Side-chain changes in a minibinder against a phage head-tail connector protein

The target is the phage gp6-like head-tail connector protein from Actinomycetes.

Target sequence: MAAVTGQDVADFLGQGTDTALVALAGEAAPIVTVMAKAYTRGRGFDGNTPNDEVAAVITTASARLVANPEQLATDVGSVSIRGGFNGWTLAETFVLNRYRKTAF

Starting binder sequence: SKEDQELKIKSLKELKKFIDFLKKKFPKSKKKLEKAYEIIKKDKDDQLIVINVPGGNGYAAVTIEYDKDEDEFEITMTFIGDDSDFDIEEFKNQ

Here is the predicted structure of the unmutated complex.
Amino acid sequence: MAAVTGQDVADFLGQGTDTALVALAGEAAPIVTVMAKAYTRGRGFDGNTPNDEVAAVITTASARLVANPEQLATDVGSVSIRGGFNGWTLAETFVLNRYRKTAF
Amino acid sequence: SKEDQELKIKSLKELKKFIDFLKKKFPKSKKKLEKAYEIIKKDKDDQLIVINVPGGNGYAAVTIEYDKDEDEFEITMTFIGDDSDFDIEEFKNQ
């Protein structure tokens, strides 16, 4: 699976020809990717490349972030999360939590 | 993998030393690291700080989680991108 790009996010939003949106999403996607990788402690990734399920979450969360740019701008180059990972929806958390548990 | 690094910190004093260590390693993120420390000092809430890796090729995520039962902080460093020369053992060996 390939890394989630700004083009992927813009295509998801139905706005893949909007070069400004592609650029903004290209700034958001790697930030969301590192947050997802931190949340799963690297599970669901092959190096820096997410699997299909995690990539879907990165795409939806990146799309939400660019649609609400105040969240991205609130923390220029930094995201501050309180009480867990407040940037994820319940559906996204359901997917990502699958990758936090380890078998014993 | 060598891209995930973990540390336990047993006091706010040691946490400040770790934050100061990060500020030296990632000077462009100095202000956000200071802000995160002040939030943790006040509220002891979990924090995730996204740091630009020097050279512009990647990001690091610093997760700081407070364990109220042990009164400890668990720190995880996660990297995406090239050429991170960050090594948490350098802090541990101070």

All structures and binding effects described here are computed predictions, not measurements.

Q: Would a binder carrying V50E and T78V bind better or worse than the starting design?

A: Far better, by prediction. The start has no reliable placement on the target. Now E50, on the binder's second strand, lies against target I31, M35 and G77, with a backbone hydrogen bond to G77. V78, on the fourth strand, meets target V34, K37 and A38, a largely nonpolar patch that plausibly suits valine better than threonine. Neither change can be credited alone, and both enter the baseline, the best design so far.

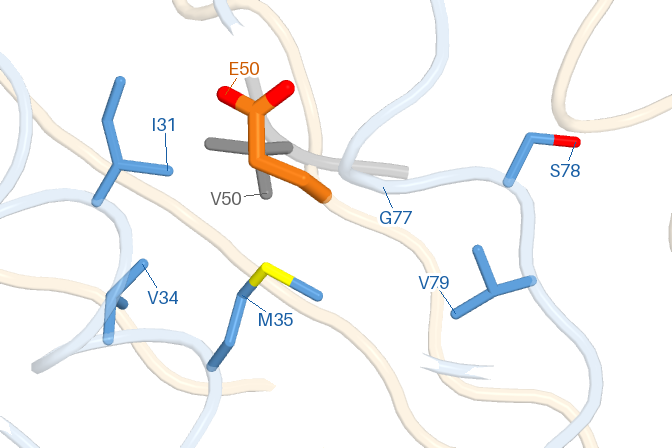
V50E near target I31, M35 and G77, with the old side chain gray, the new one orange and target residues blue. These views use one predicted model apiece and draw its polar contacts as dashes; the text goes by what most predictions agree on, which may be fewer bonds.

Q: Up, down or flat: how do E50D and F79I affect binding?

A: Down, in the prediction. The shorter aspartate still reaches target M35 but loses I31 and G77, suggesting that length matters. Binder position 79 also gives up a faint contact with target N48. The baseline stays.

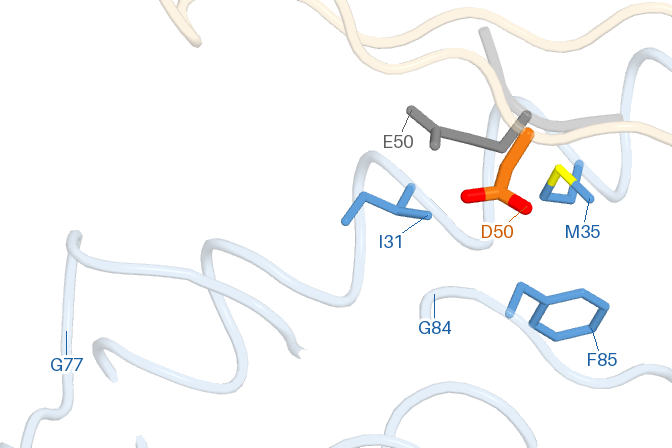
E50D beside target I31, M35 and G77.

Q: Which binds more tightly, the baseline or a variant with E50I and Y59H?

A: The baseline, by a wide predicted margin. The variant cannot be placed reliably. It replaces both E50 and the third-strand tyrosine covering target P30, I31 and V34, so it may weaken the hold around I31 from two sides.

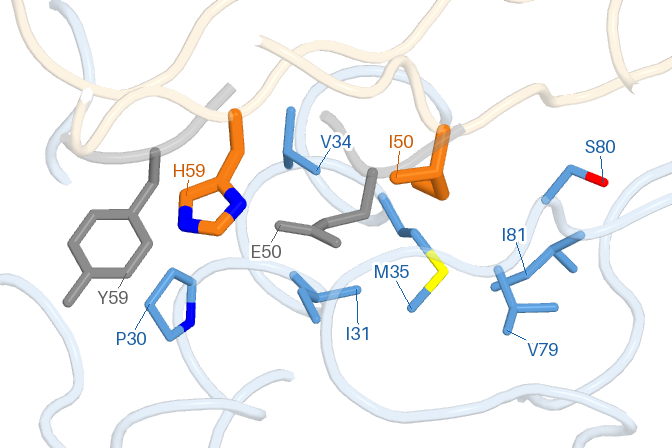
E50I and Y59H with target P30, I31, V34 and M35.

Q: Say we put Y59F and T76E into the binder. Gain, loss or no real change?

A: A large predicted loss, with no dependable binding position. Y59F removes a hydroxyl, while T76E puts a negative charge where threonine touches target R41. That pairing looks reasonable, and the old contacts do not explain the result.

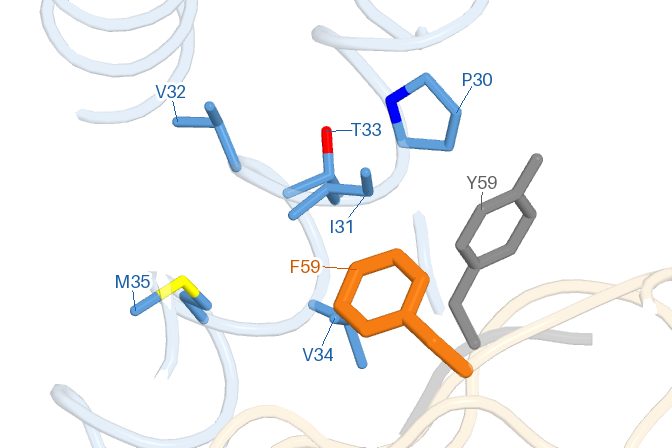
Y59F, laid onto the earlier design's pose, near target P30, I31 and V34.

Q: Keep, cut or indifferent: what is the call on K32S with A61W?

A: Cut; predicted binding is far worse, and placement becomes uncertain. In the baseline, K32 touches target G77 and S78, and little A61 sits against target V34 and M35. Tryptophan may not fit there, though losing the lysine could also matter.

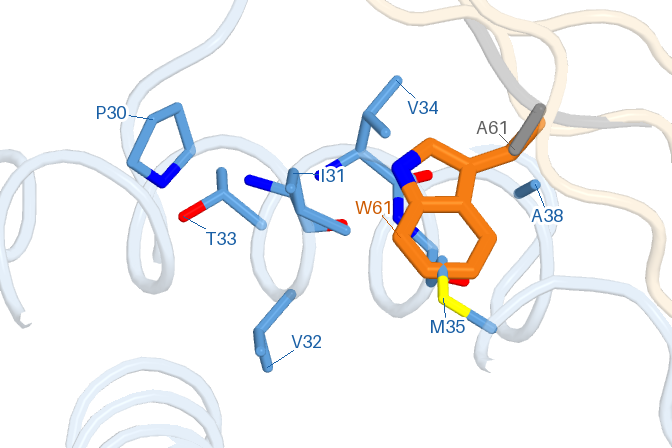
A61W, laid onto the earlier design's pose, near target V34, M35 and A38.

Q: Would Q47I with V78M bind better or worse than the baseline?

A: Far worse, as modelled, with no convincing complex. Binder Q47 only grazes target V79, S80 and I81, whereas V78 rests against the helix bearing target V34, K37 and A38. Methionine may be too long for that spot, but its effect is not isolated.

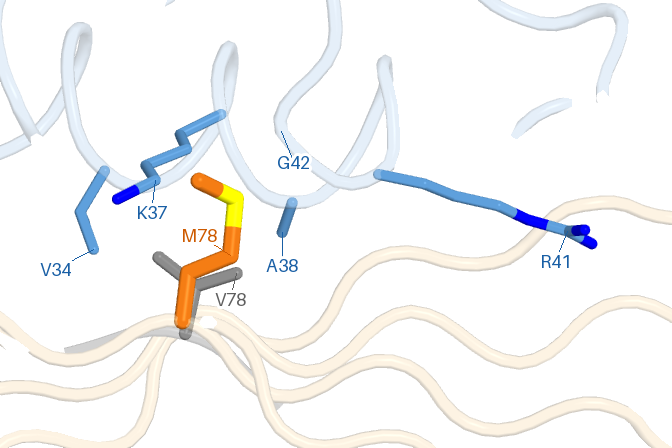
V78M, laid onto the earlier design's pose, beside target V34, K37 and A38.

Q: Does T76Y send binding up, down or leave it flat?

A: Up, by prediction. Threonine on the fourth strand already touches target R41. Tyrosine keeps that contact and adds a hydrogen bond to the arginine's backbone, probably thanks to its longer reach. This appears to outweigh lost packing between binder K32 and target S78, and between binder E50 and target G77. T76Y joins the baseline.

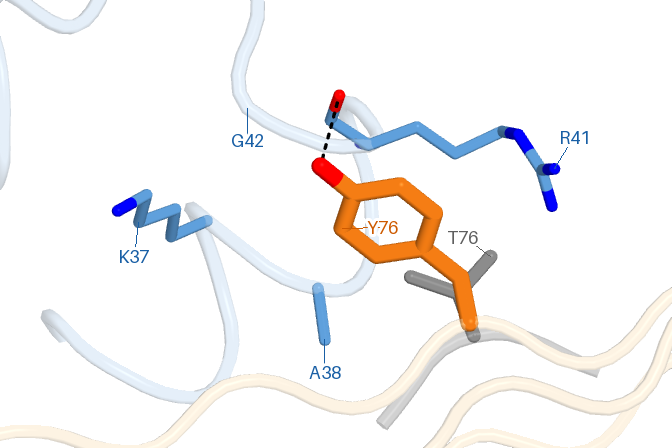
T76Y beside target K37, A38, R41 and G42.

Q: Compare E50I plus Y76I with the baseline: which binds more tightly?

A: The baseline is predicted to, by far. The variant has no settled position. Isoleucine cannot make tyrosine's side-chain hydrogen bond to target R41, and the glutamate lying against target I31 and M35 is replaced too. Either could contribute.

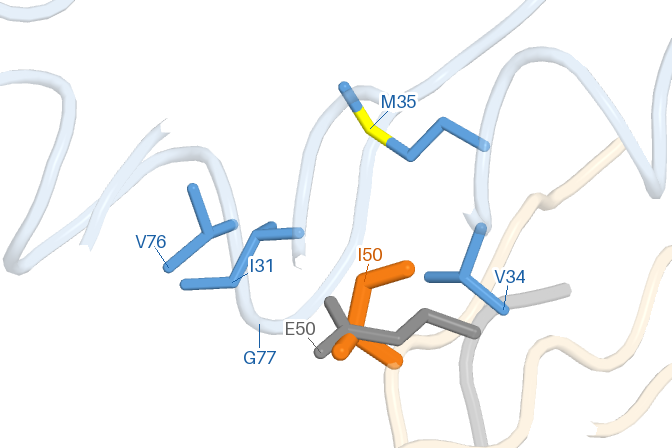
E50I near target I31, M35 and G77.

Q: Suppose we introduce A60V and I80R. Gain, loss or no real change?

A: A large computed loss. Binder I80 contacts target T33, V34 and N48, while the long, charged arginine meets P30 and V34. Position 60 loses its light touch on V34. Binder L48, E50 and Y59 also part from target W88, I31 and P30, respectively, suggesting that the disturbance spreads across the interface.

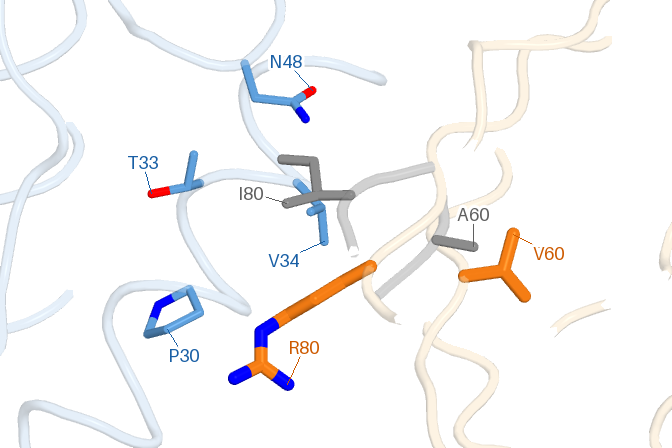
I80R and A60V with target P30, T33, V34 and N48.

Q: What is the call on E65D with E74F: keep, cut or indifferent?

A: Indifferent; predicted binding is about the same. E65 forms a salt bridge with target R100, and D65 pairs with both R41 and R100. F74 lies against target R41 and F104, where glutamate only brushes R41. Extra contacts need not bring a benefit, and neither change is carried forward.

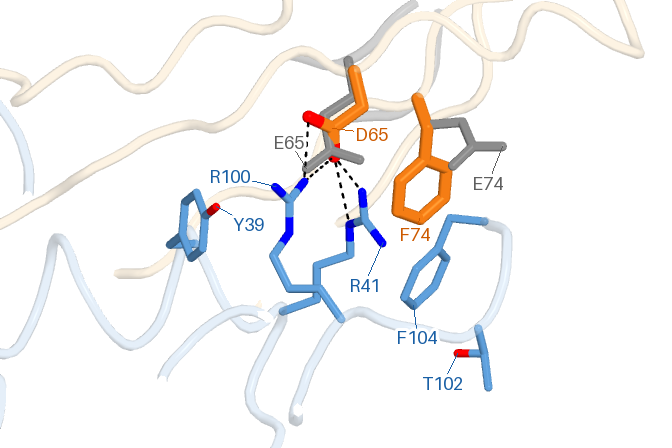
E65D and E74F near target R41, R100 and F104.

Q: Would Y59F with A61I bind better or worse than the baseline?

A: Far worse, in the prediction, and without a trustworthy placement. Branched isoleucine may crowd target V34 and M35, where alanine fits. The tyrosine beside target P30 and I31 also loses its hydroxyl, so the cause remains open.

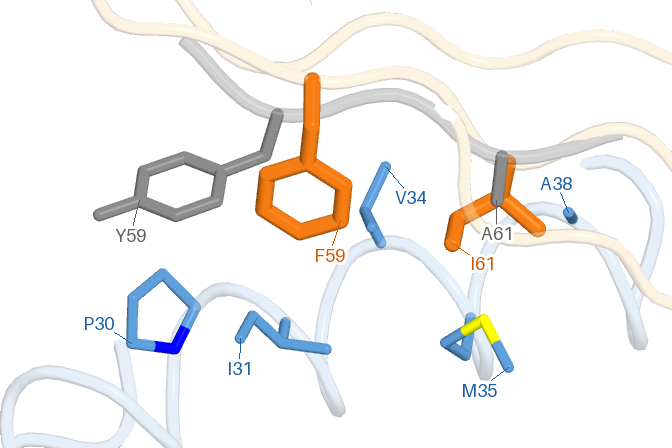
Y59F and A61I, laid onto the earlier design's pose, near target P30, I31, V34 and M35.

Q: Up, down or flat: what do S1L and Y59M do to binding?

A: Sharply down, as computed. M59 retains target P30 and V34 but misses I31, perhaps because a flexible chain covers this patch less well than a ring. Position 1 loses a marginal contact with target N48, and binder L48 trades target W88 for A38.

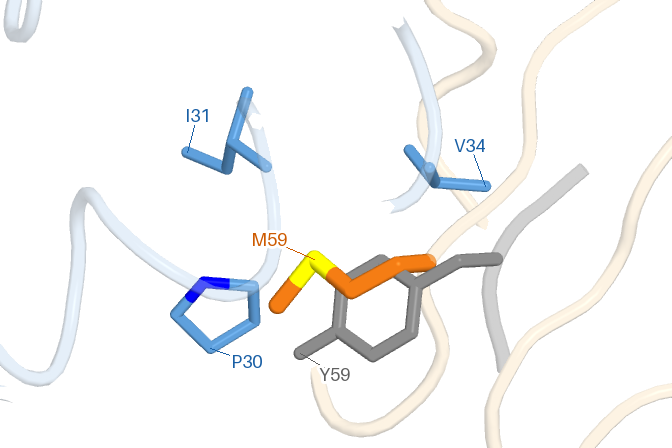
Y59M against target P30, I31 and V34.

Q: Which binds more tightly, the baseline or a variant with L48V and T63N?

A: The variant, by prediction. On the third strand, N63 keeps threonine's contact with target A38 and adds hydrogen bonds to the backbone of A38 and Y39. An amide is well suited to exposed backbone at a helix end. The smaller binder V48 holds target M35 and Y39 but loses W88. The new bonds may explain the gain, although the changes are not separated. Both enter the baseline.

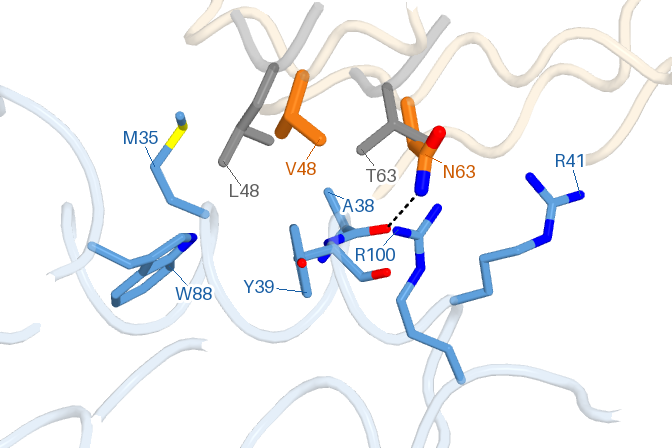
L48V and T63N with target M35, A38, Y39 and W88.

Q: Say we make A61M alone. Gain, loss or no real change?

A: A large predicted loss. Alanine touches target V34 and M35; methionine touches M35 and A38, and the binder shifts. Binder N63 and D67 gain contacts with target R41 and K101, but V48 leaves target M35 and Y39, and E6 loses its salt bridge to R41. Position 61 apparently needs to be small for the sheet to sit properly.

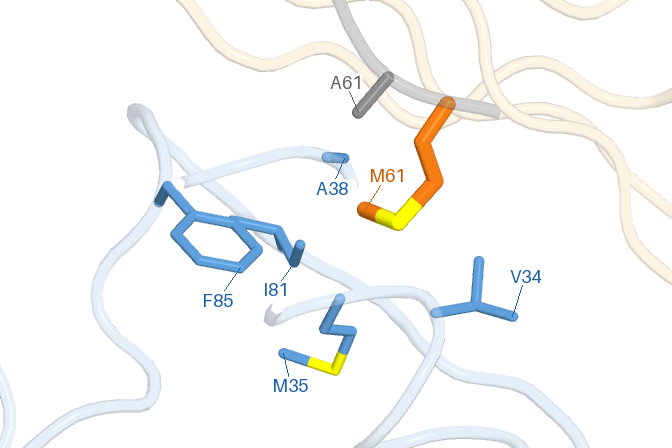
A61M beside target V34, M35 and A38.

Q: Keep, cut or indifferent on V78L with I80V?

A: Cut; modelled binding is far worse, with no clear docking position. These fourth-strand residues both touch target V34 in the baseline. They stay hydrophobic while one grows and the other shrinks, which suggests that shape matters as well as greasiness.

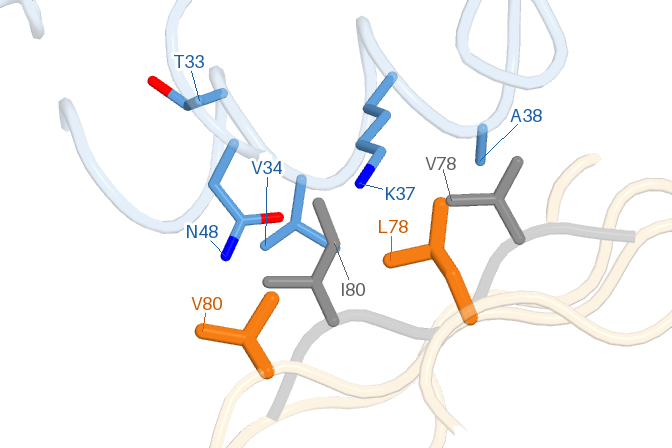
V78L and I80V near target T33, V34, K37 and A38.

Q: Would V78H bind better or worse than the baseline?

A: Worse, by prediction. Histidine keeps target K37 and A38 but loses V34, as does binder Y59. Binder E6 and Y76 lose their polar bonds to target R41, and new contacts with target G83 and N48 do not appear to compensate. A compact nonpolar side chain seems to suit this helix face better than a polar ring.

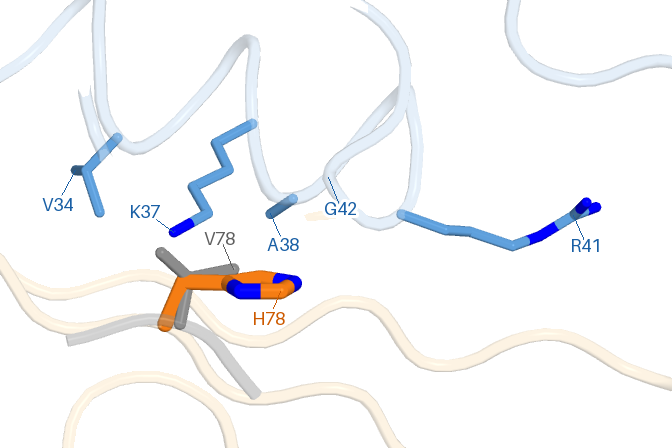
V78H beside target V34, K37 and A38.

Q: Up, down or flat: how does E65Y affect binding?

A: Essentially flat, as computed. In the current baseline, E65 forms salt bridges with target R41 and R100, which tyrosine merely skims. Binder E6 also loses its bridge to R41, while F79 gains a backbone hydrogen bond to target N48. These charge pairs may contribute little overall. The baseline keeps E65.

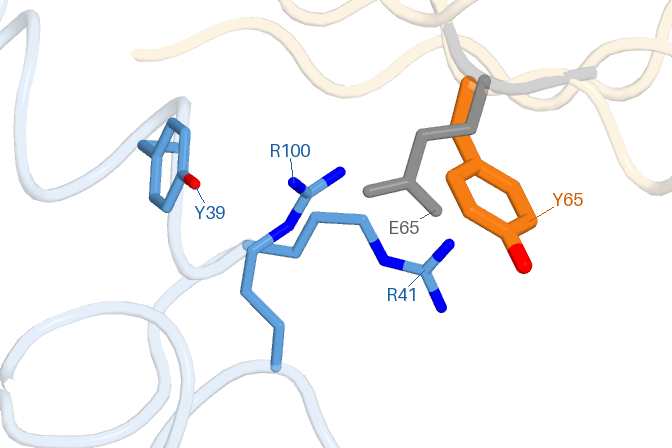
E65Y near target Y39, R41 and R100.

Q: Compare A60W with the baseline: which binds more tightly?

A: The baseline, by a large predicted margin. Alanine hardly reaches target V34, and tryptophan finds no lasting target contact. The binder shifts, separating its E6 from target R41 and its V48 from target M35. The effect is probably indirect, perhaps through the binder's own packing.

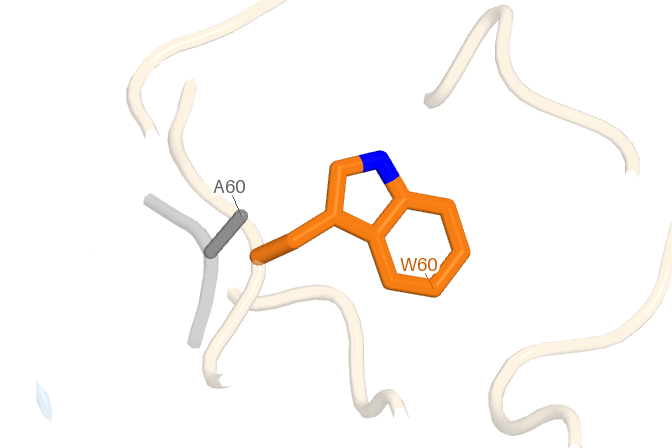
A60W, with the old binder laid onto the new pose and no target residue close enough to draw.

Q: Suppose we combine E50I and Y59F. Gain, loss or no real change?

A: A large loss is predicted. I50 meets target M35 and I81 instead of I31. F59 keeps target P30, I31 and V34 but loses R82, hinting at a role for the hydroxyl. Binder A61 also parts from target M35, and E6 from target R41. Neither change is kept.

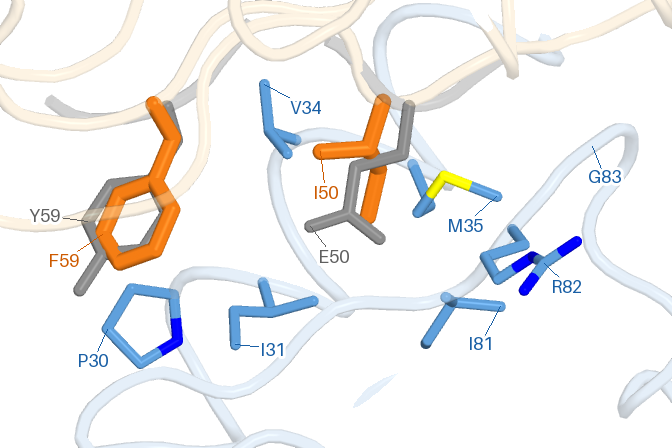
Y59F and E50I with target P30, I31, M35, I81 and R82.

The best design overall carries L48V, V50E, T63N, T76Y and T78V, and is predicted to bind far better than the start, with a confidently modelled interface.

Final binder sequence: SKEDQELKIKSLKELKKFIDFLKKKFPKSKKKLEKAYEIIKKDKDDQVIEINVPGGNGYAAVNIEYDKDEDEFEIYMVFIGDDSDFDIEEFKNQ

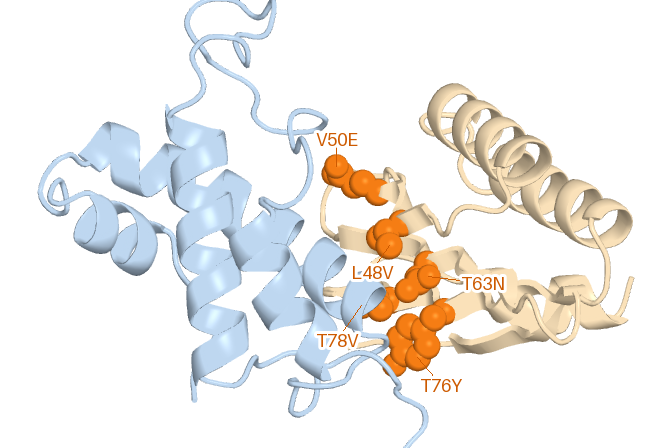
The final complex, with the target pale blue, the binder pale orange and side chains that differ from the start as orange spheres.

What does this target want from a binder? The predictions favor a sheet fitted closely against the target helix running from P30 to Y39. On the binder, that means a small alanine at 61, a compact valine at 78, isoleucine at 80 and tyrosine at 59, all gathered around target V34. Valine at binder position 48 covers target M35 and Y39. Glutamate is favored at 50, beside target I31, although the evidence for 48, 50, 59 and 80 comes only from paired changes.

At the end of that helix, the predictions favor side chains that hydrogen-bond to the target's backbone: tyrosine at 76 and, alongside V48, asparagine at 63. Binder position 65 looks tolerant despite its salt bridges.

They disfavor bulk at binder positions 60 and 61, and histidine at 78. Every variant that puts a longer hydrophobic residue at 78, or replaces E50, Y59 or I80, is also predicted to bind worse, so even conservative swaps there are best avoided.